# Minibinder design against a Chloroflexota BlaI/MecI/CopY regulator

The target was a BlaI/MecI/CopY family transcriptional regulator from a Chloroflexota bacterium.

Target sequence: MGAESAQGGGLDRLLGGLEREIMELLWLRGETSVRDVFEALNARRSEGRQLAYTTVMTVMARLADKGLLARHLVGKAHAYRVTCSRDMFLASASENLARQLVEDFGEAAIAGFVNVLQRVAPERLAALRRRARVRDADAFS

Starting binder sequence: MRIEDMTLDELKRQMAANEARHEELLQRIDALRAEGSPEALAEAERLSDEAYRISEINQEMNEEYQAKKARANQ

All structures here were computed, and every effect on binding is a prediction drawn from them, not a measurement.

## The outer edges of the interface

Predicted binding after mutating the binder's Asn62 to Thr and Gln66 to Tyr, both in helix 2, was stronger. Thr62 gave up a hydrogen bond to the backbone of target Gln50 but stayed against target Ala52. Tyr66 lay against both Glu47 and Gln50 of the same target loop, where glutamine had reached only Gln50, and binder Gln59 gained contact with target Leu51. Broader coverage of the loop may have helped, although neither mutation was tested alone. This variant became the template, the best design so far and the basis for further mutations.

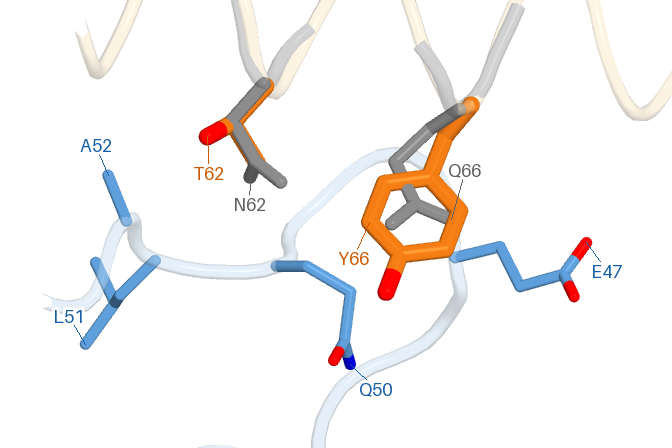
Asn62 to Thr and Gln66 to Tyr, with old side chains in gray, new ones in orange, and target Glu47, Gln50, Leu51 and Ala52 in blue. Each close-up shows one of several predicted models, with close polar atoms joined by dashes; only those that persist from model to model count as bonds in the text.

Modelled binding after Glu19 to Phe and Arg33 to Phe, in binder helix 1, was far worse than that of the template. Glu19 had formed a salt bridge with target Arg35 and rested on target Tyr53 and Thr54. Arg33 had paired with target Asp65, despite lying near the positive charge of target Arg71. Phenylalanine could supply neither salt bridge, but the variant could not be placed reliably, and each mutation's share of the loss was unknown.

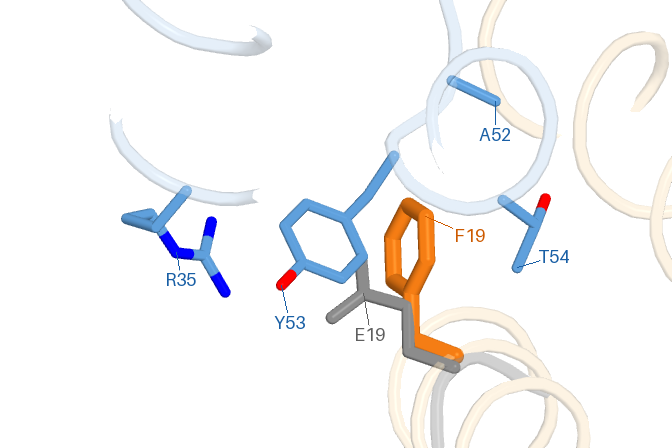
Glu19 to Phe, overlaid on the template's pose, with target Arg35, Ala52, Tyr53 and Thr54.

## Helix 1 against the target's strands

Given Glu23 to Ala, the variant was expected to fall short of the template in binding the target. The binder's glutamate had lain against target Met57 and Ala77 and hydrogen bonded to both the backbone and side chain of target His78. Alanine made no lasting contact, probably because it was too short to cross the gap.

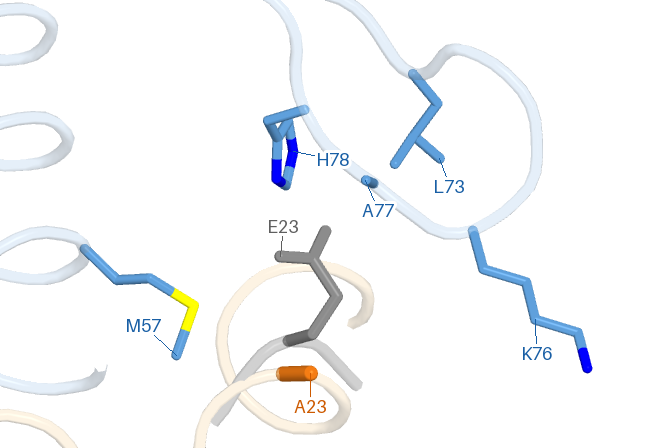
Glu23 to Ala, with target Met57, Ala77 and His78.

With Glu23 to Tyr, the binder's predicted affinity fell. Tyrosine traded the glutamate's contacts for a hydrogen bond to the backbone of target Lys76. One helical turn away, binder Gln27 lost its own bond to that backbone and its contact with target Leu73, suggesting that the bulky ring was accommodated at its neighbor's expense.

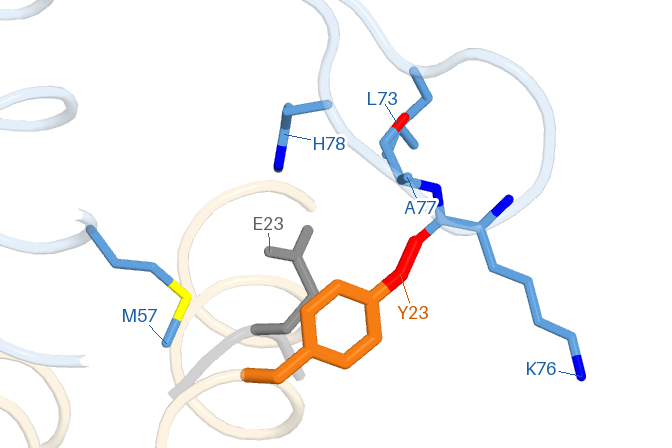
Glu23 to Tyr, with target Leu73, Lys76 and His78.

## The target's Glu47 to Ala52 loop and contacts along helix 1

The variant combining Gln27 to Asp and Gln59 to Leu showed a large loss in computed affinity. Binder Gln59 had hydrogen bonded to target Thr55 and the backbone of target Gln50 and Ala52, which a leucine side chain cannot do. Aspartate at binder position 27 offered less reach toward target Leu73 and Lys76. Either change could have mattered, and no dependable bound arrangement emerged to distinguish them.

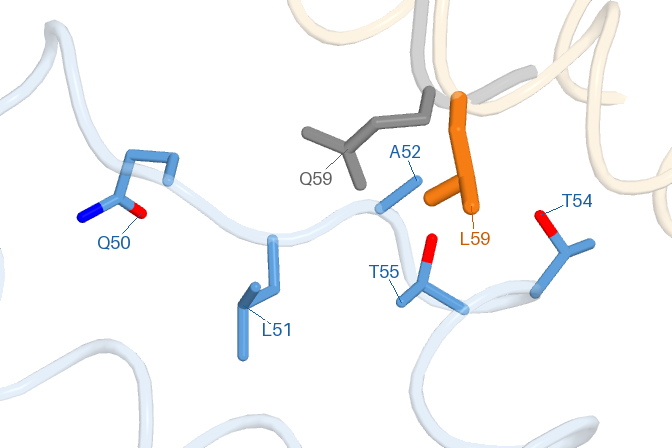
Gln59 to Leu, overlaid on the template's pose, with target Gln50, Leu51, Ala52 and Thr55.

Binding after Ser55 to Gly and Gln59 to Tyr was predicted to be much weaker. Binder Ser55 had hydrogen bonded to target Thr58 and the backbone of target Thr54 and Thr55. Glycine removed that hydroxyl and may have loosened helix 2, while tyrosine put a large ring where the Gln59 amide had fitted. These explanations remained tentative because the variant's position on the target was uncertain.

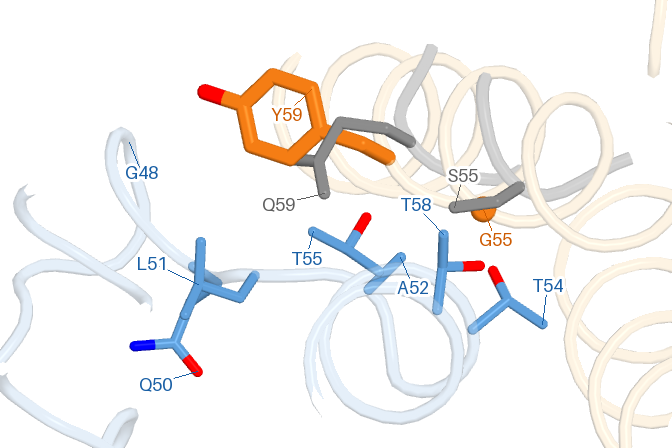
Ser55 to Gly and Gln59 to Tyr, overlaid on the template's pose, with target Gln50, Ala52, Thr54, Thr55 and Thr58.

After Glu19 to Ser and Tyr66 to Leu, the binder's modelled binding was far worse than the template's. Serine lacked the charge to pair with target Arg35, and leucine lacked the flat ring that had covered target Glu47 and Gln50. Both ends of the interface changed together, and the resulting complex was too uncertain to show what the new residues touched.

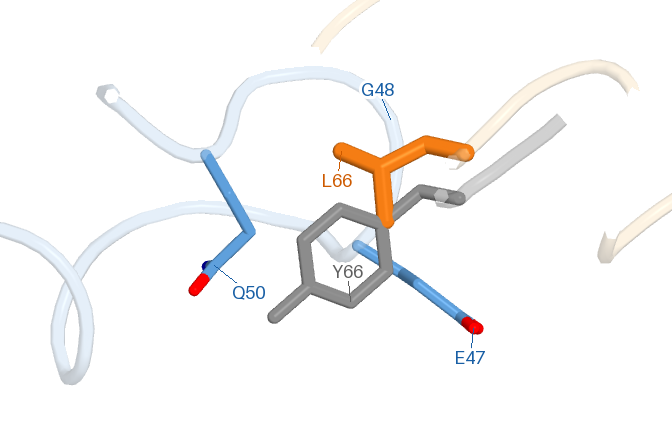
Tyr66 to Leu, with target Glu47, Gly48 and Gln50.

## Around target Met57 and Gln50

Given Glu23 to Asp, the variant was expected to bind less well than the template. Aspartate kept the charge, the contact with target Met57 and the bond to the side chain of target His78. It no longer reached the target's Ala77 or His78 backbone, and binder Gln27 lost its bond to target Lys76. Charge alone therefore seemed insufficient once the side chain was a carbon shorter.

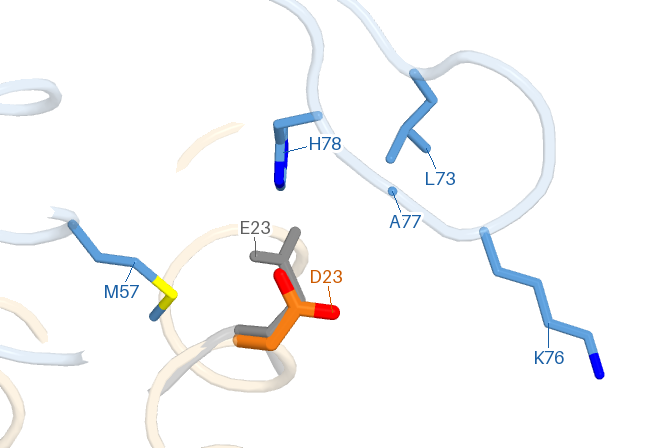
Glu23 to Asp, with target Met57, Lys76, Ala77 and His78.

With Glu23 to Ser, computed affinity for the target dropped. Serine only grazed target Met57 and made no bond to target His78. As with alanine and aspartate, insufficient reach was a plausible cause.

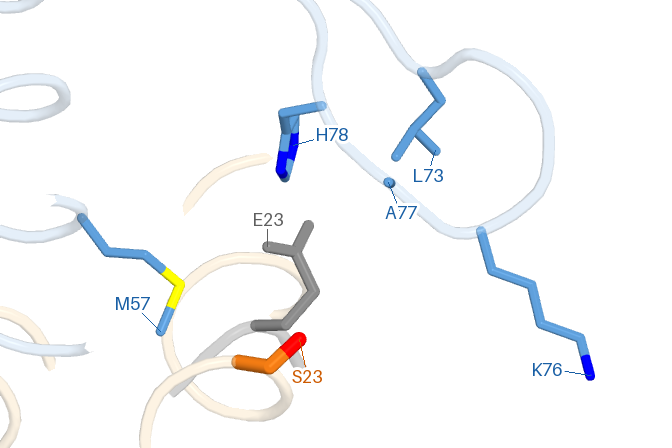
Glu23 to Ser, with target Met57, Ala77 and His78.

The Glu63 to Asp variant showed a gain in predicted affinity. This glutamate in binder helix 2 had no persistent contact with the target, and aspartate merely brushed target Gln50, so the contacts did not explain the gain. Asp63 was carried into the template.

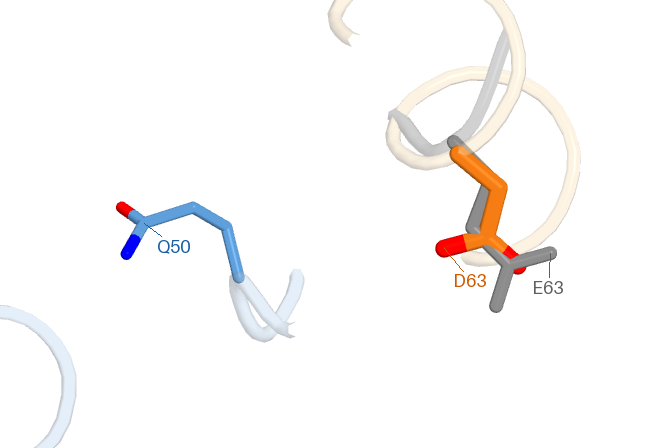
Glu63 to Asp, with target Gln50.

Computed binding after His22 to Gly and Glu23 to Met was stronger. Binder His22 had rested on target Thr54 and Met57 and hydrogen bonded to target Thr58, whereas glycine scarcely reached Met57. Met23 gave up the glutamate's contacts with target Met57 and His78, but kept target Ala77 and added target Tyr53. Elsewhere, binder Leu26 gained contact with target Arg71, binder Tyr52 and Ser55 settled against target Thr58, and binder Asn58 lost its packing against target Thr54.

Methionine, long and flexible like glutamate, may have supplied reach without tyrosine's bulk, and removing the histidine may have let the helices settle differently. Neither mutation could be credited alone, and both entered the template.

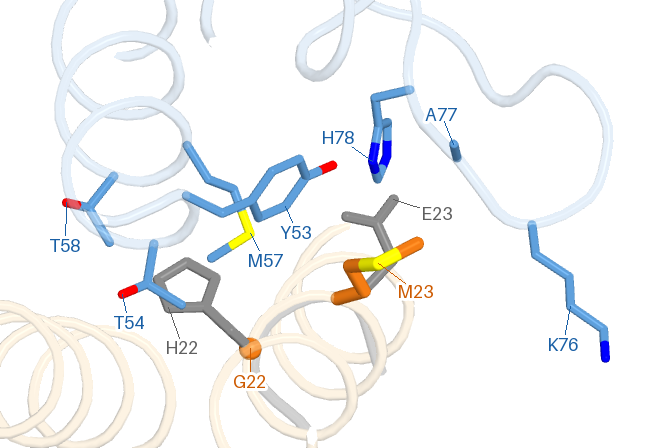
His22 to Gly and Glu23 to Met, with target Tyr53, Met57, Thr58, Ala77 and His78.

## Near target Lys76 and Arg35

Predicted binding after Gln27 to Arg and Asp63 to Leu was on par with that of the template. Arg27 preserved the contact with target Leu73 and the bond to the target's Lys76 backbone, and also lay along Lys76. Leu63 only skimmed the target loop from Glu47 to Gln50, while binder Leu26 picked up target Ala61. The added contacts brought no clear net benefit, and the template was retained.

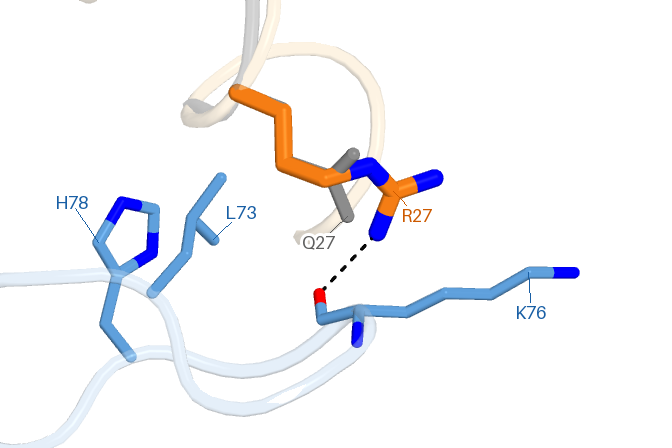
Gln27 to Arg, with target Leu73, Lys76 and His78.

Given Glu19 to Asp and Gln27 to His, the variant was expected to roughly equal the template in binding. Asp19 stayed on target Tyr53 but lost the salt bridge to target Arg35. His27 kept the glutamine's interactions and added packing against target Lys76 and His78. Binder Met23 lost contact with target Ala77, as did binder Tyr52 with target Thr58. Gains and losses may have cancelled, and neither mutation was kept.

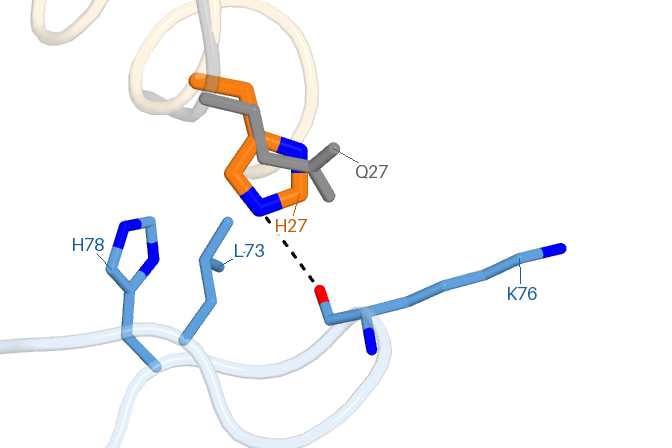
Gln27 to His, with target Leu73, Lys76 and His78.

With Glu19 to Ala and Tyr52 to His, modelled affinity stayed about where it was. Ala19 still touched target Tyr53 without pairing with target Arg35, and His52 lost the tyrosine's contact with target Thr58. Binder Leu26 and Asn58 gained packing against target Ala61 and Thr54, respectively. The template was unchanged.

The salt bridge at binder position 19 thus appeared dispensable here. That cast suspicion on Arg33 to Phe and Tyr66 to Leu in the earlier large losses, although those arose on an older template and alongside different replacements for Glu19.

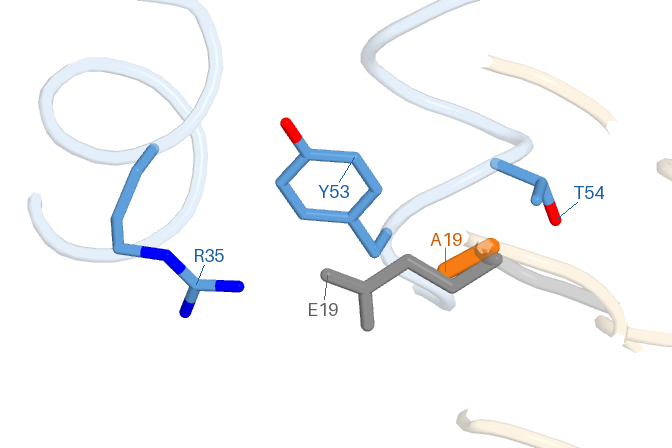
Glu19 to Ala, with target Arg35, Tyr53 and Thr54.

## Target Arg71, Glu47 and the threonine patch

The variant carrying Asp30 to Asn and Lys69 to Glu showed a large loss in predicted affinity. Binder Asp30 had formed a salt bridge with target Arg71 and a hydrogen bond with target His78, while binder Lys69 had paired with target Glu47. The mutations neutralized one charge and reversed the other. Poorer charge matching was a likely cause, but there was no trustworthy model of the complex, and the effects could not be separated.

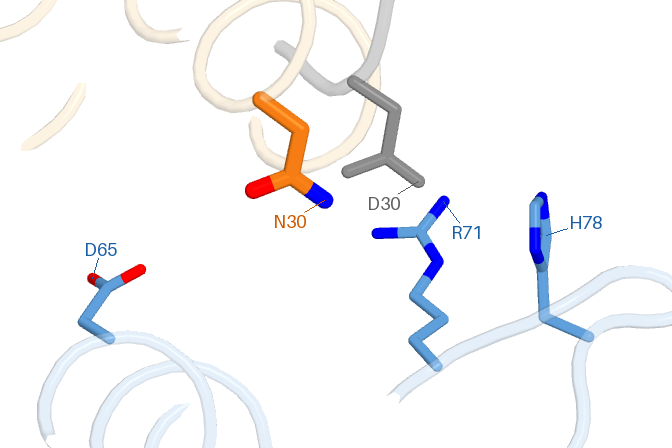
Asp30 to Asn, with target Asp65, Arg71 and His78.

Binding after Ser55 to Gln alone was predicted to be much weaker. Glutamine lay against target Thr54, Thr55 and Thr58 and hydrogen bonded to the Thr55 side chain. However, serine's bonds to the target backbone and Thr58 disappeared, and binder Tyr52 lost contact with that threonine. This close approach of binder and target helices seemed to suit a small hydroxyl better than a long amide, so Ser55 stayed.

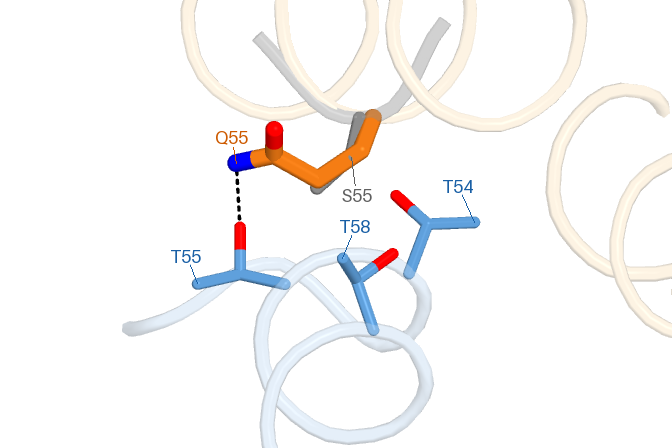
Ser55 to Gln, with target Thr54, Thr55 and Thr58.

## The interface as a whole

The best design carried His22 to Gly, Glu23 to Met, Asn62 to Thr, Glu63 to Asp and Gln66 to Tyr, and was predicted to bind far better than the starting binder, with a confidently modelled interface.

Final binder sequence: MRIEDMTLDELKRQMAANEARGMELLQRIDALRAEGSPEALAEAERLSDEAYRISEINQEMTDEYYAKKARANQ

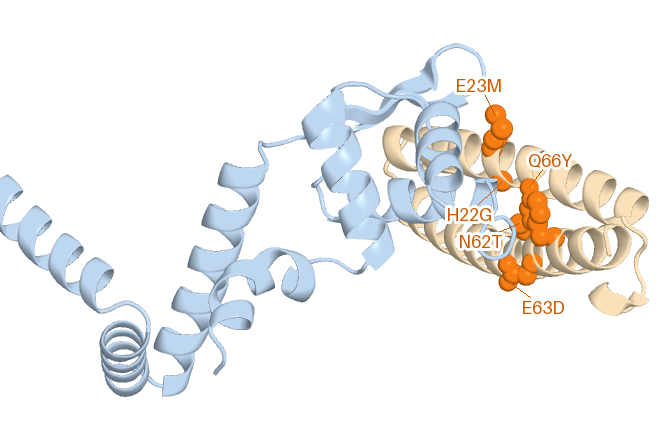
The final complex, with the target in pale blue, the binder in pale orange and side chains that differ from the start as orange spheres.

On binder helix 2, the predictions favored a small hydroxyl at position 55 for the target's threonines and a glutamine at 59 to bond with the target's loop backbone. They also favored Thr62 together with an aromatic Tyr66 over that loop, a positive residue at 69 facing target Glu47, and, for unclear reasons, aspartate over glutamate at 63. Only positions 55 and 63 on this helix were tested singly.

On binder helix 1, they favored a long, flexible side chain at 23, with methionine beside Gly22 faring best. Binder Leu26 supplied nonpolar contact with the target's strands but was never varied. Paired mutations supported keeping an acid at 30 for target Arg71, a base at 33 for target Asp65, and a side chain at 27 able to bond to the target's Lys76 backbone, as glutamine, arginine and histidine did. Binder positions 19 and 52 appeared more tolerant.

The predictions argued against short side chains or tyrosine at binder position 23 and against glutamine at 55. Less directly, they disfavored replacing the binder's Gln59 with leucine or tyrosine, removing the ring at 66, or giving up the matched charges at 30, 33 and 69.